# Side-chain replacements in a minibinder for an HNH endonuclease

The target is an HNH endonuclease family protein from Gammaproteobacteria, possibly a single domain of it.

Target sequence: MRFATDKSCRVVTGRWISPFTGNLIQNSSEIDIDHVVPLAWAWERGASNWSDARRERFANDERNLWPVEASLNRSKGARGPNEWLPPSGACSYVARFHRLTKIYKLKVRPKEANWIGAFIDECRS

Starting binder sequence: QLEGLDWEGITTLEELAAKLPEWSAASGMSERVLREAVDSHRAKGITVDDAVAAIRERLEDFAFLLPR

Backbone model:
């Protein structure tokens, strides 16, 4: 994190649509880049056994990096989808989460896998 | 798959909503959930182009997860 000056710390204006809320955010100071599948969550489910290079790829995979409200990112913490959901767009969130667990072959626990499958099924009906 | 879907020429939310049955069938995401997303974008000052891009991303994830 660069230290802020009065002139530089909040200059970036953009247009981000938060996947957590659908809100348009234009001030970069309100945005965190969230790991959709948190690094700590993945660590406990097989990532601890990966090479450093594979963990780095996971941490920098653009599919795992979402611009979202900083406050909601803090609320999410390192929780999985059966423990925390965004206030809107939950179907999209769980689908992206699940896709990443399949791509990286994370060892999703049976209770979590059952929950995710049931949730995705509801998003299809 | 999503191959062959037309993402262009959508200039209004009504035109976007008219695409949802076809997009639902191709992706496996329910039309109800897609319609809720369109309705949400209308309320939040989101351009039609931004809404199309956001919805397309959702459809791609669901299509990836379709049973084989």
């Amino acid at each position: 994190m660069r230290f802020a000056t009065d002139k530089s710390c909040r200059v970036v204006t953009g247009r981000w649509i938060s996947p957590f809320t659908g809100n348009l955010i234009q001030n970069s100071s309100e945005i965190d880049i969230d790991h959709v599948v948190p690094l700590a969550w993945a660590w406990e489910r097989g990532a601890s056994n990966w090479s450093d290079a594979r963990r780095e790829r996971f941490a920098n995979d653009e599919r795992n990096l979402w611009p979202v409200e900083a406050s909601l990112n803090r609320s999410k913490g390192a929780r999985g989808p059966n423990e925390w959901l965004p206030p809107s767009g939950a179907c999209s969130y769980v689908a992206r989460f699940h896709r990443l667990t399949k791509i990286y072959k994370l060892k999703v626990r049976p209770k979590e896998a059952n929950w995710i499958g049931a949730f995705i099924d509801e998003c299809r009906s | 798959q999503l191959e062959g879907l037309d993402w262009e020429g959508i200039t209004t939310l009504e035109e976007l909503a008219a695409k949802l049955p076809e997009w639902s069938a191709a992706s496996g995401m329910s039309e109800r959930v897609l319609r809720e997303a369109v309705d949400s974008h209308r309320a939040k000052g989101i351009t039609v182009d931004d809404a199309v891009a956001a919805i397309r991303e959702r459809l791609e994830d669901f299509a990836f997860l379709l049973p084989r």

Every structure and outcome here reflects how a prediction model sees the interface, and none comes from a laboratory measurement.

## 1. Position 30

What happens with S to T at position 30, in a binder loop? The variant ranks lower than the start, which remains the working design.

Both residues hydrogen-bond to the backbone of target C123 and rest against R124 and S125. Threonine adds a methyl group, but the unchanged contacts do not explain the drop.

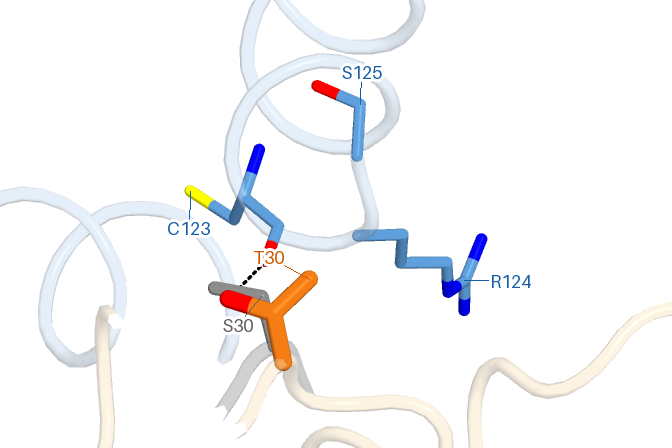
S to T at position 30 beside target C123, R124 and S125, with the old side chain gray, the new one orange and target residues blue. Throughout, dashed lines are the polar contacts of just the one model drawn; only those that persist from model to model count as bonds in the text.

## 2. Position 61

How does D to T at position 61, in the binder's third helix, fare? It is predicted to destabilize the complex, so D61 stays.

Aspartate forms salt bridges with target R96 and R99 and touches A95. Threonine touches S92 and hydrogen-bonds to R96, but has no charge to pair with either arginine. That probably accounts for the loss, though other contacts also shift.

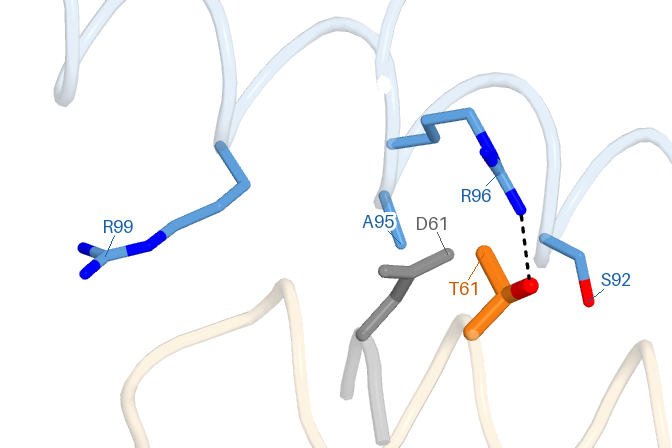
D to T at position 61, with target S92, A95, R96 and R99.

## 3. Position 47

What about T to E at position 47, in a loop? The ranking hardly moves, and T47 is retained.

Either residue only grazes target R15, and the added negative charge forms no salt bridge with it.

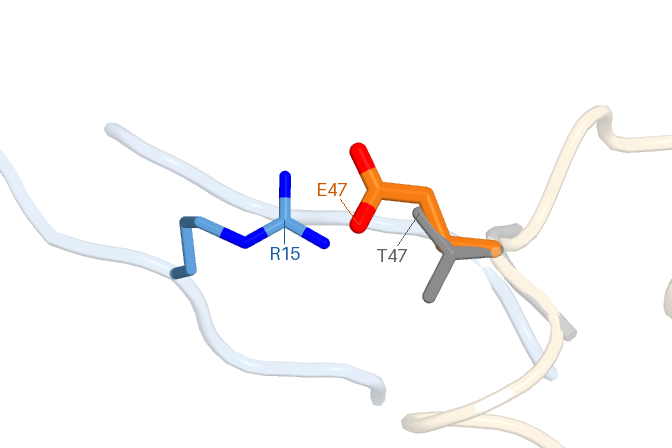
T to E at position 47, with target R15.

## 4. Position 67

Does P to A at position 67 make a difference? The predicted effect is neutral, and proline stays.

Neither residue makes lasting contact with the target from this terminal loop. Binder L65 loses its contact with target K102 at no evident cost.

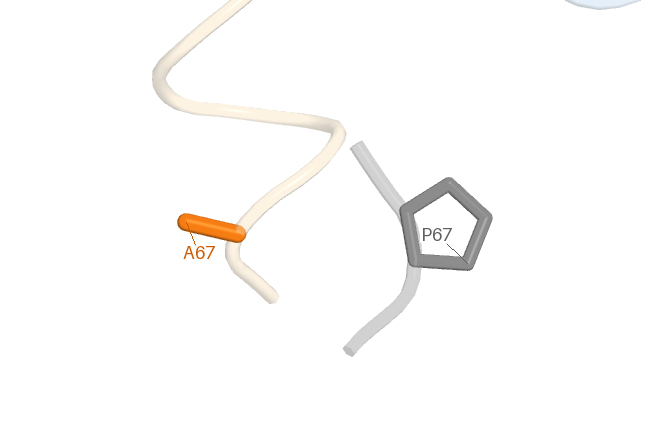
P to A at position 67, with the old binder laid onto the new pose and no target residue close enough to draw.

## 5. Position 62

What follows from F to Y at position 62, in the third helix? The variant ranks about level, leaving F62 in place.

Phenylalanine lies against target C91, A95, I120 and C123, a largely nonpolar patch. Tyrosine adds a hydrogen bond to the C91 backbone and trades I120 for R124. These gains and losses may cancel.

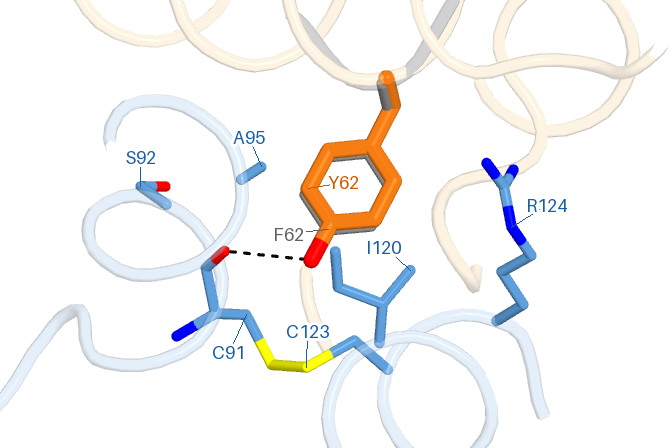
F to Y at position 62, with target C91, A95, I120, C123 and R124.

## 6. Position 61

Where does D to R at position 61 rank? Far worse than the working design, which keeps its aspartate.

The prediction cannot place this binder with confidence, so there are no new contacts to interpret. A likely cause is that a positive side chain gives up both salt bridges and repels target R96 and R99.

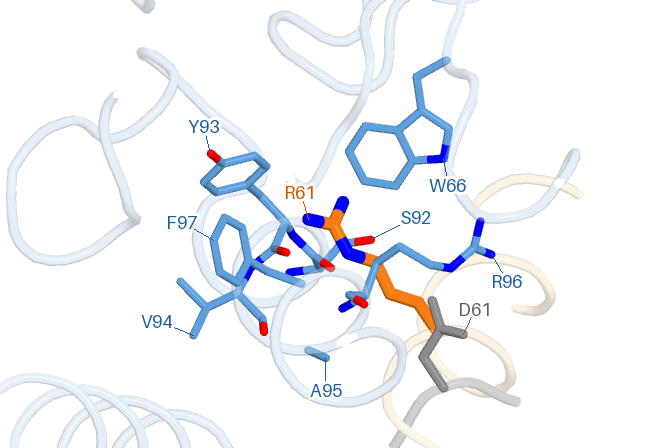
D to R at position 61, laid onto the earlier design's pose near target S92, A95 and R96.

## 7. Position 61

And D to Q at position 61? The predicted effect is negative, and D61 again remains.

Glutamine touches target S92 and R96 without forming salt bridges. Two neutral residues rank lower here and a positive one much lower, which suggests that the negative charge is what counts.

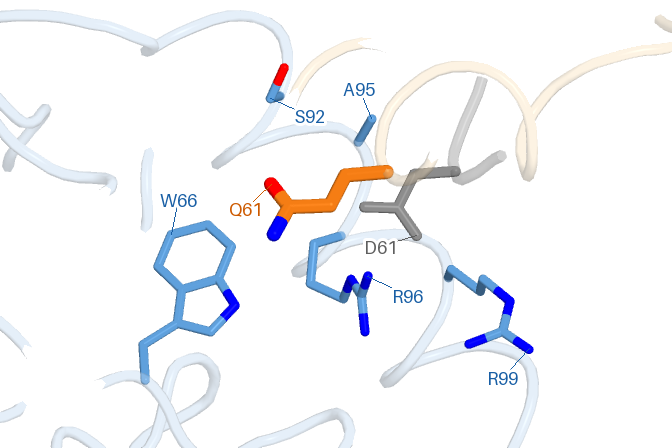
D to Q at position 61, with target S92, A95, R96 and R99.

## 8. Position 54

What does A to M at position 54, in the third helix, do? This variant ranks higher and becomes the working design.

Alanine has no stable contact with the target, whereas methionine reaches I17 on a target strand. Covering that nonpolar side chain plausibly explains the gain. Elsewhere, binder F64 picks up target K102, and binder I46 loses target L24.

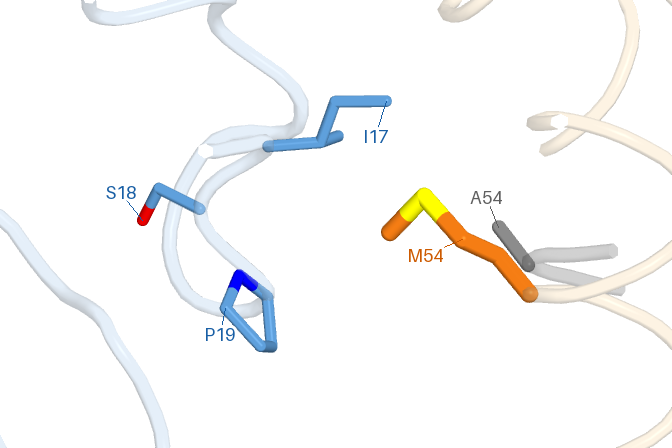
A to M at position 54, with target I17, S18 and P19.

## 9. Position 40

How does S to Q at position 40, in the second helix, compare? It ranks about the same and is not carried forward.

Serine makes no consistent target contact, and the longer glutamine only brushes S88. A new hydrogen bond from binder R32 to the backbone of target S125 brings no clear benefit.

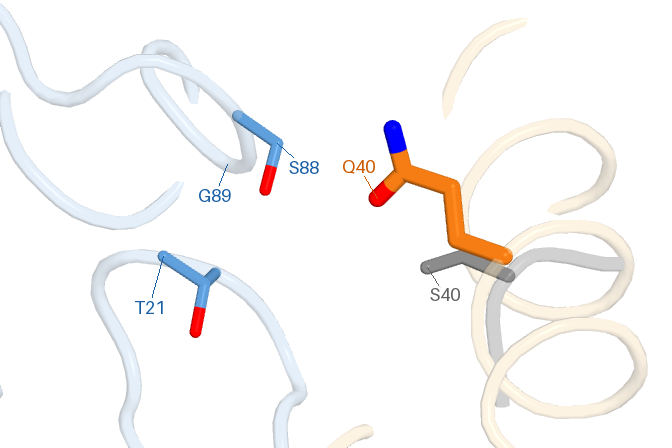
S to Q at position 40, with target T21, S88 and G89.

## 10. Position 32

What is the effect of R to K at position 32, in the same helix? The ranking is essentially unchanged, and R32 stays.

Arginine hydrogen-bonds to the backbone of target E122, while lysine finds no steady partner. That bond therefore seems to contribute little.

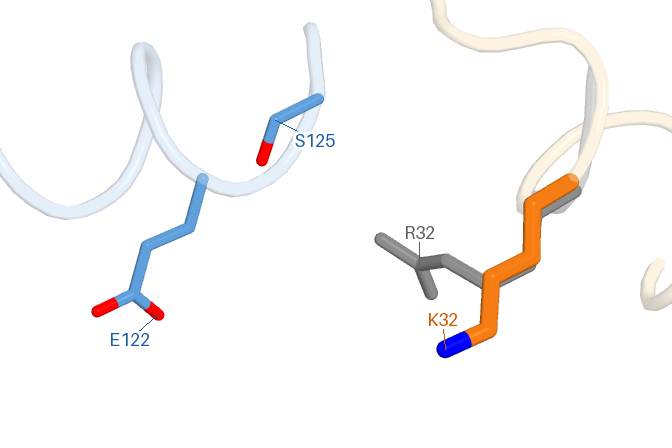
R to K at position 32, with target E122 and S125.

## 11. Position 13

What comes of L to Y at position 13, in the first helix? The replacement is predicted to stabilize the complex, and Y13 joins M54 in the working design.

Neither leucine nor tyrosine holds a contact with the target, and binder K44 stops packing against target N23. The contacts do not explain the gain, although an effect on the binder's own fold is possible.

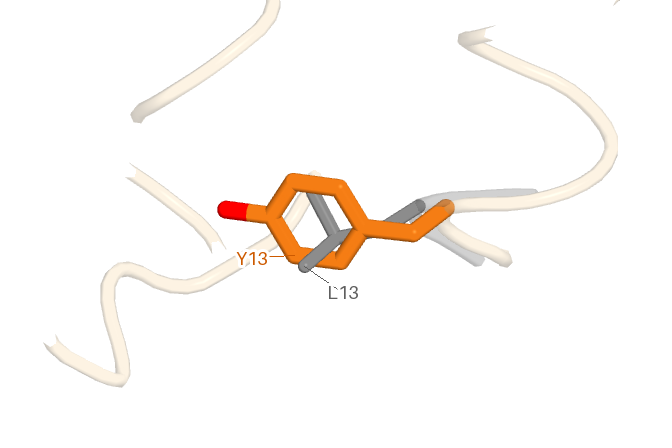
L to Y at position 13, with no target residue close enough to draw.

## 12. Position 50

How about D to N at position 50, in the third helix? The variant ranks level with the working design, which keeps D50.

Asparagine still lies against target I17 but loses aspartate's salt bridge to R15. This charge pair appears to matter much less than those at binder position 61.

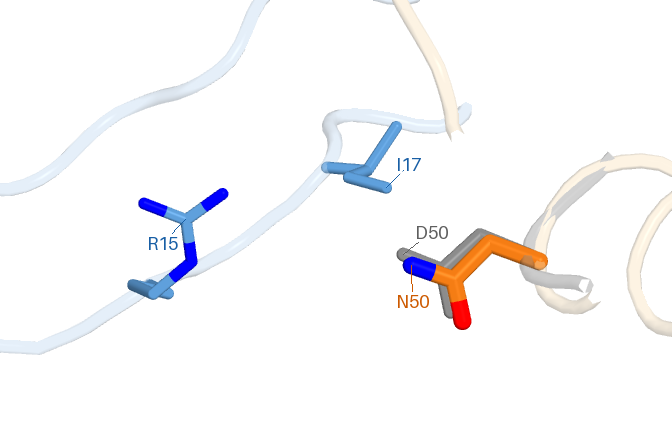
D to N at position 50, with target R15 and I17.

## 13. Position 50

Does D to E at position 50 change the ranking? Not appreciably, so aspartate remains.

Glutamate preserves the salt bridge to target R15 and the contact with I17, and adds packing against R15. All three residues tried here touch I17, and they rank alike despite differences in length and charge.

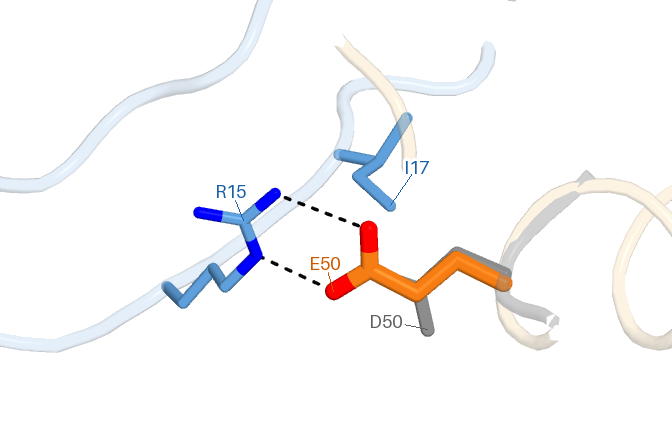
D to E at position 50, with target R15 and I17.

## 14. Position 66

What happens with L to Y at position 66, in the terminal loop? The predicted effect is negligible, and L66 is kept.

Leucine scarcely reaches target R124, while tyrosine rests on both I120 and R124. Meanwhile, binder F62 exchanges I120 for R124, so the ring may mostly redistribute the packing.

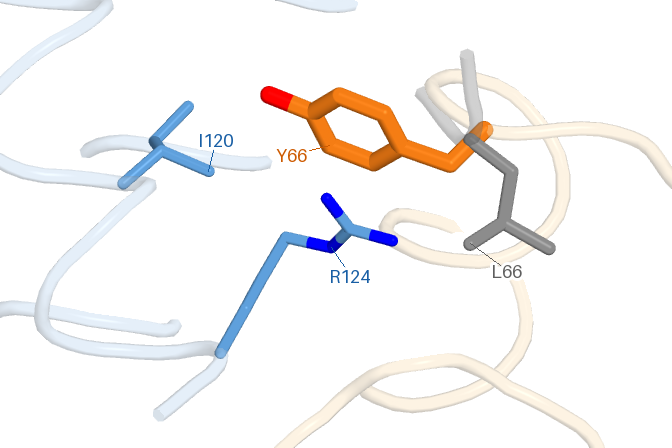
L to Y at position 66, with target I120 and R124.

## 15. Position 64

Where does F to W at position 64, in the third helix, land? It ranks neither better nor worse, so F64 stays.

Both rings lie against target R99 and I103, and tryptophan also reaches K102. The smaller ring apparently covers enough of this surface.

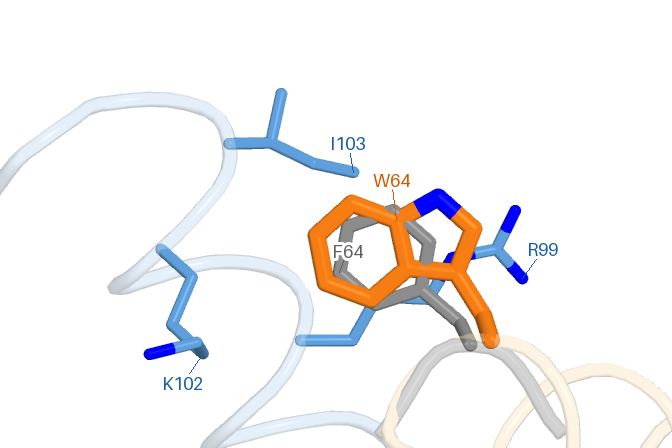
F to W at position 64, with target R99, K102 and I103.

## 16. Position 58

What does R to S at position 58, in the third helix, bring? The variant ranks better, and S58 enters the working design.

Arginine both presses against target S92 and hydrogen-bonds to it, whereas serine keeps only a hydrogen bond. Removing a bulky, positive side chain from a helix that faces target arginines may help, but the contacts alone do not establish why.

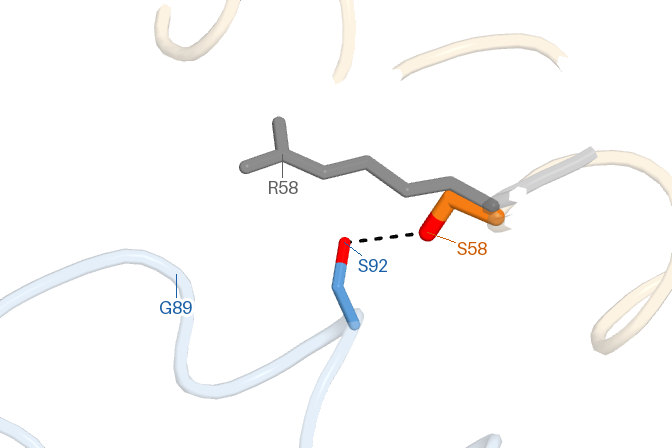
R to S at position 58, with target G89 and S92.

## The resulting design and what the target wants

The best design overall combines A to M at position 54, L to Y at position 13 and R to S at position 58. It ranks far higher than the start, and its interface is predicted with confidence.

Final binder sequence: QLEGLDWEGITTYEELAAKLPEWSAASGMSERVLREAVDSHRAKGITVDDAVAMIRESLEDFAFLLPR

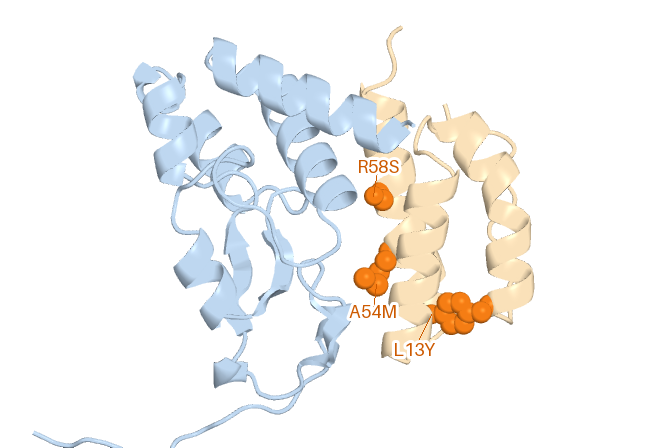
The final complex, with the target pale blue, the binder pale orange and side chains that differ from the start as orange spheres.

Most clearly, the predictions favor aspartate at binder position 61, paired with target R96 and R99. In the final complex, binder E57 also forms a salt bridge with R96. Nearby, binder F62, F64 and L65 lay nonpolar side chains on the target's helices, and tyrosine at 62 or tryptophan at 64 is tolerated without gain.

The predictions also favor methionine at 54 to reach target I17, a small hydrogen-bonding serine at 58 opposite target S92, and tyrosine at 13, for reasons that remain unclear. Positions 32, 40, 47, 50, 66 and 67 are indifferent to the replacements tried. The changes to avoid are threonine at 30, where serine meets the backbone of target C123, and a neutral or, especially, a positive side chain at 61.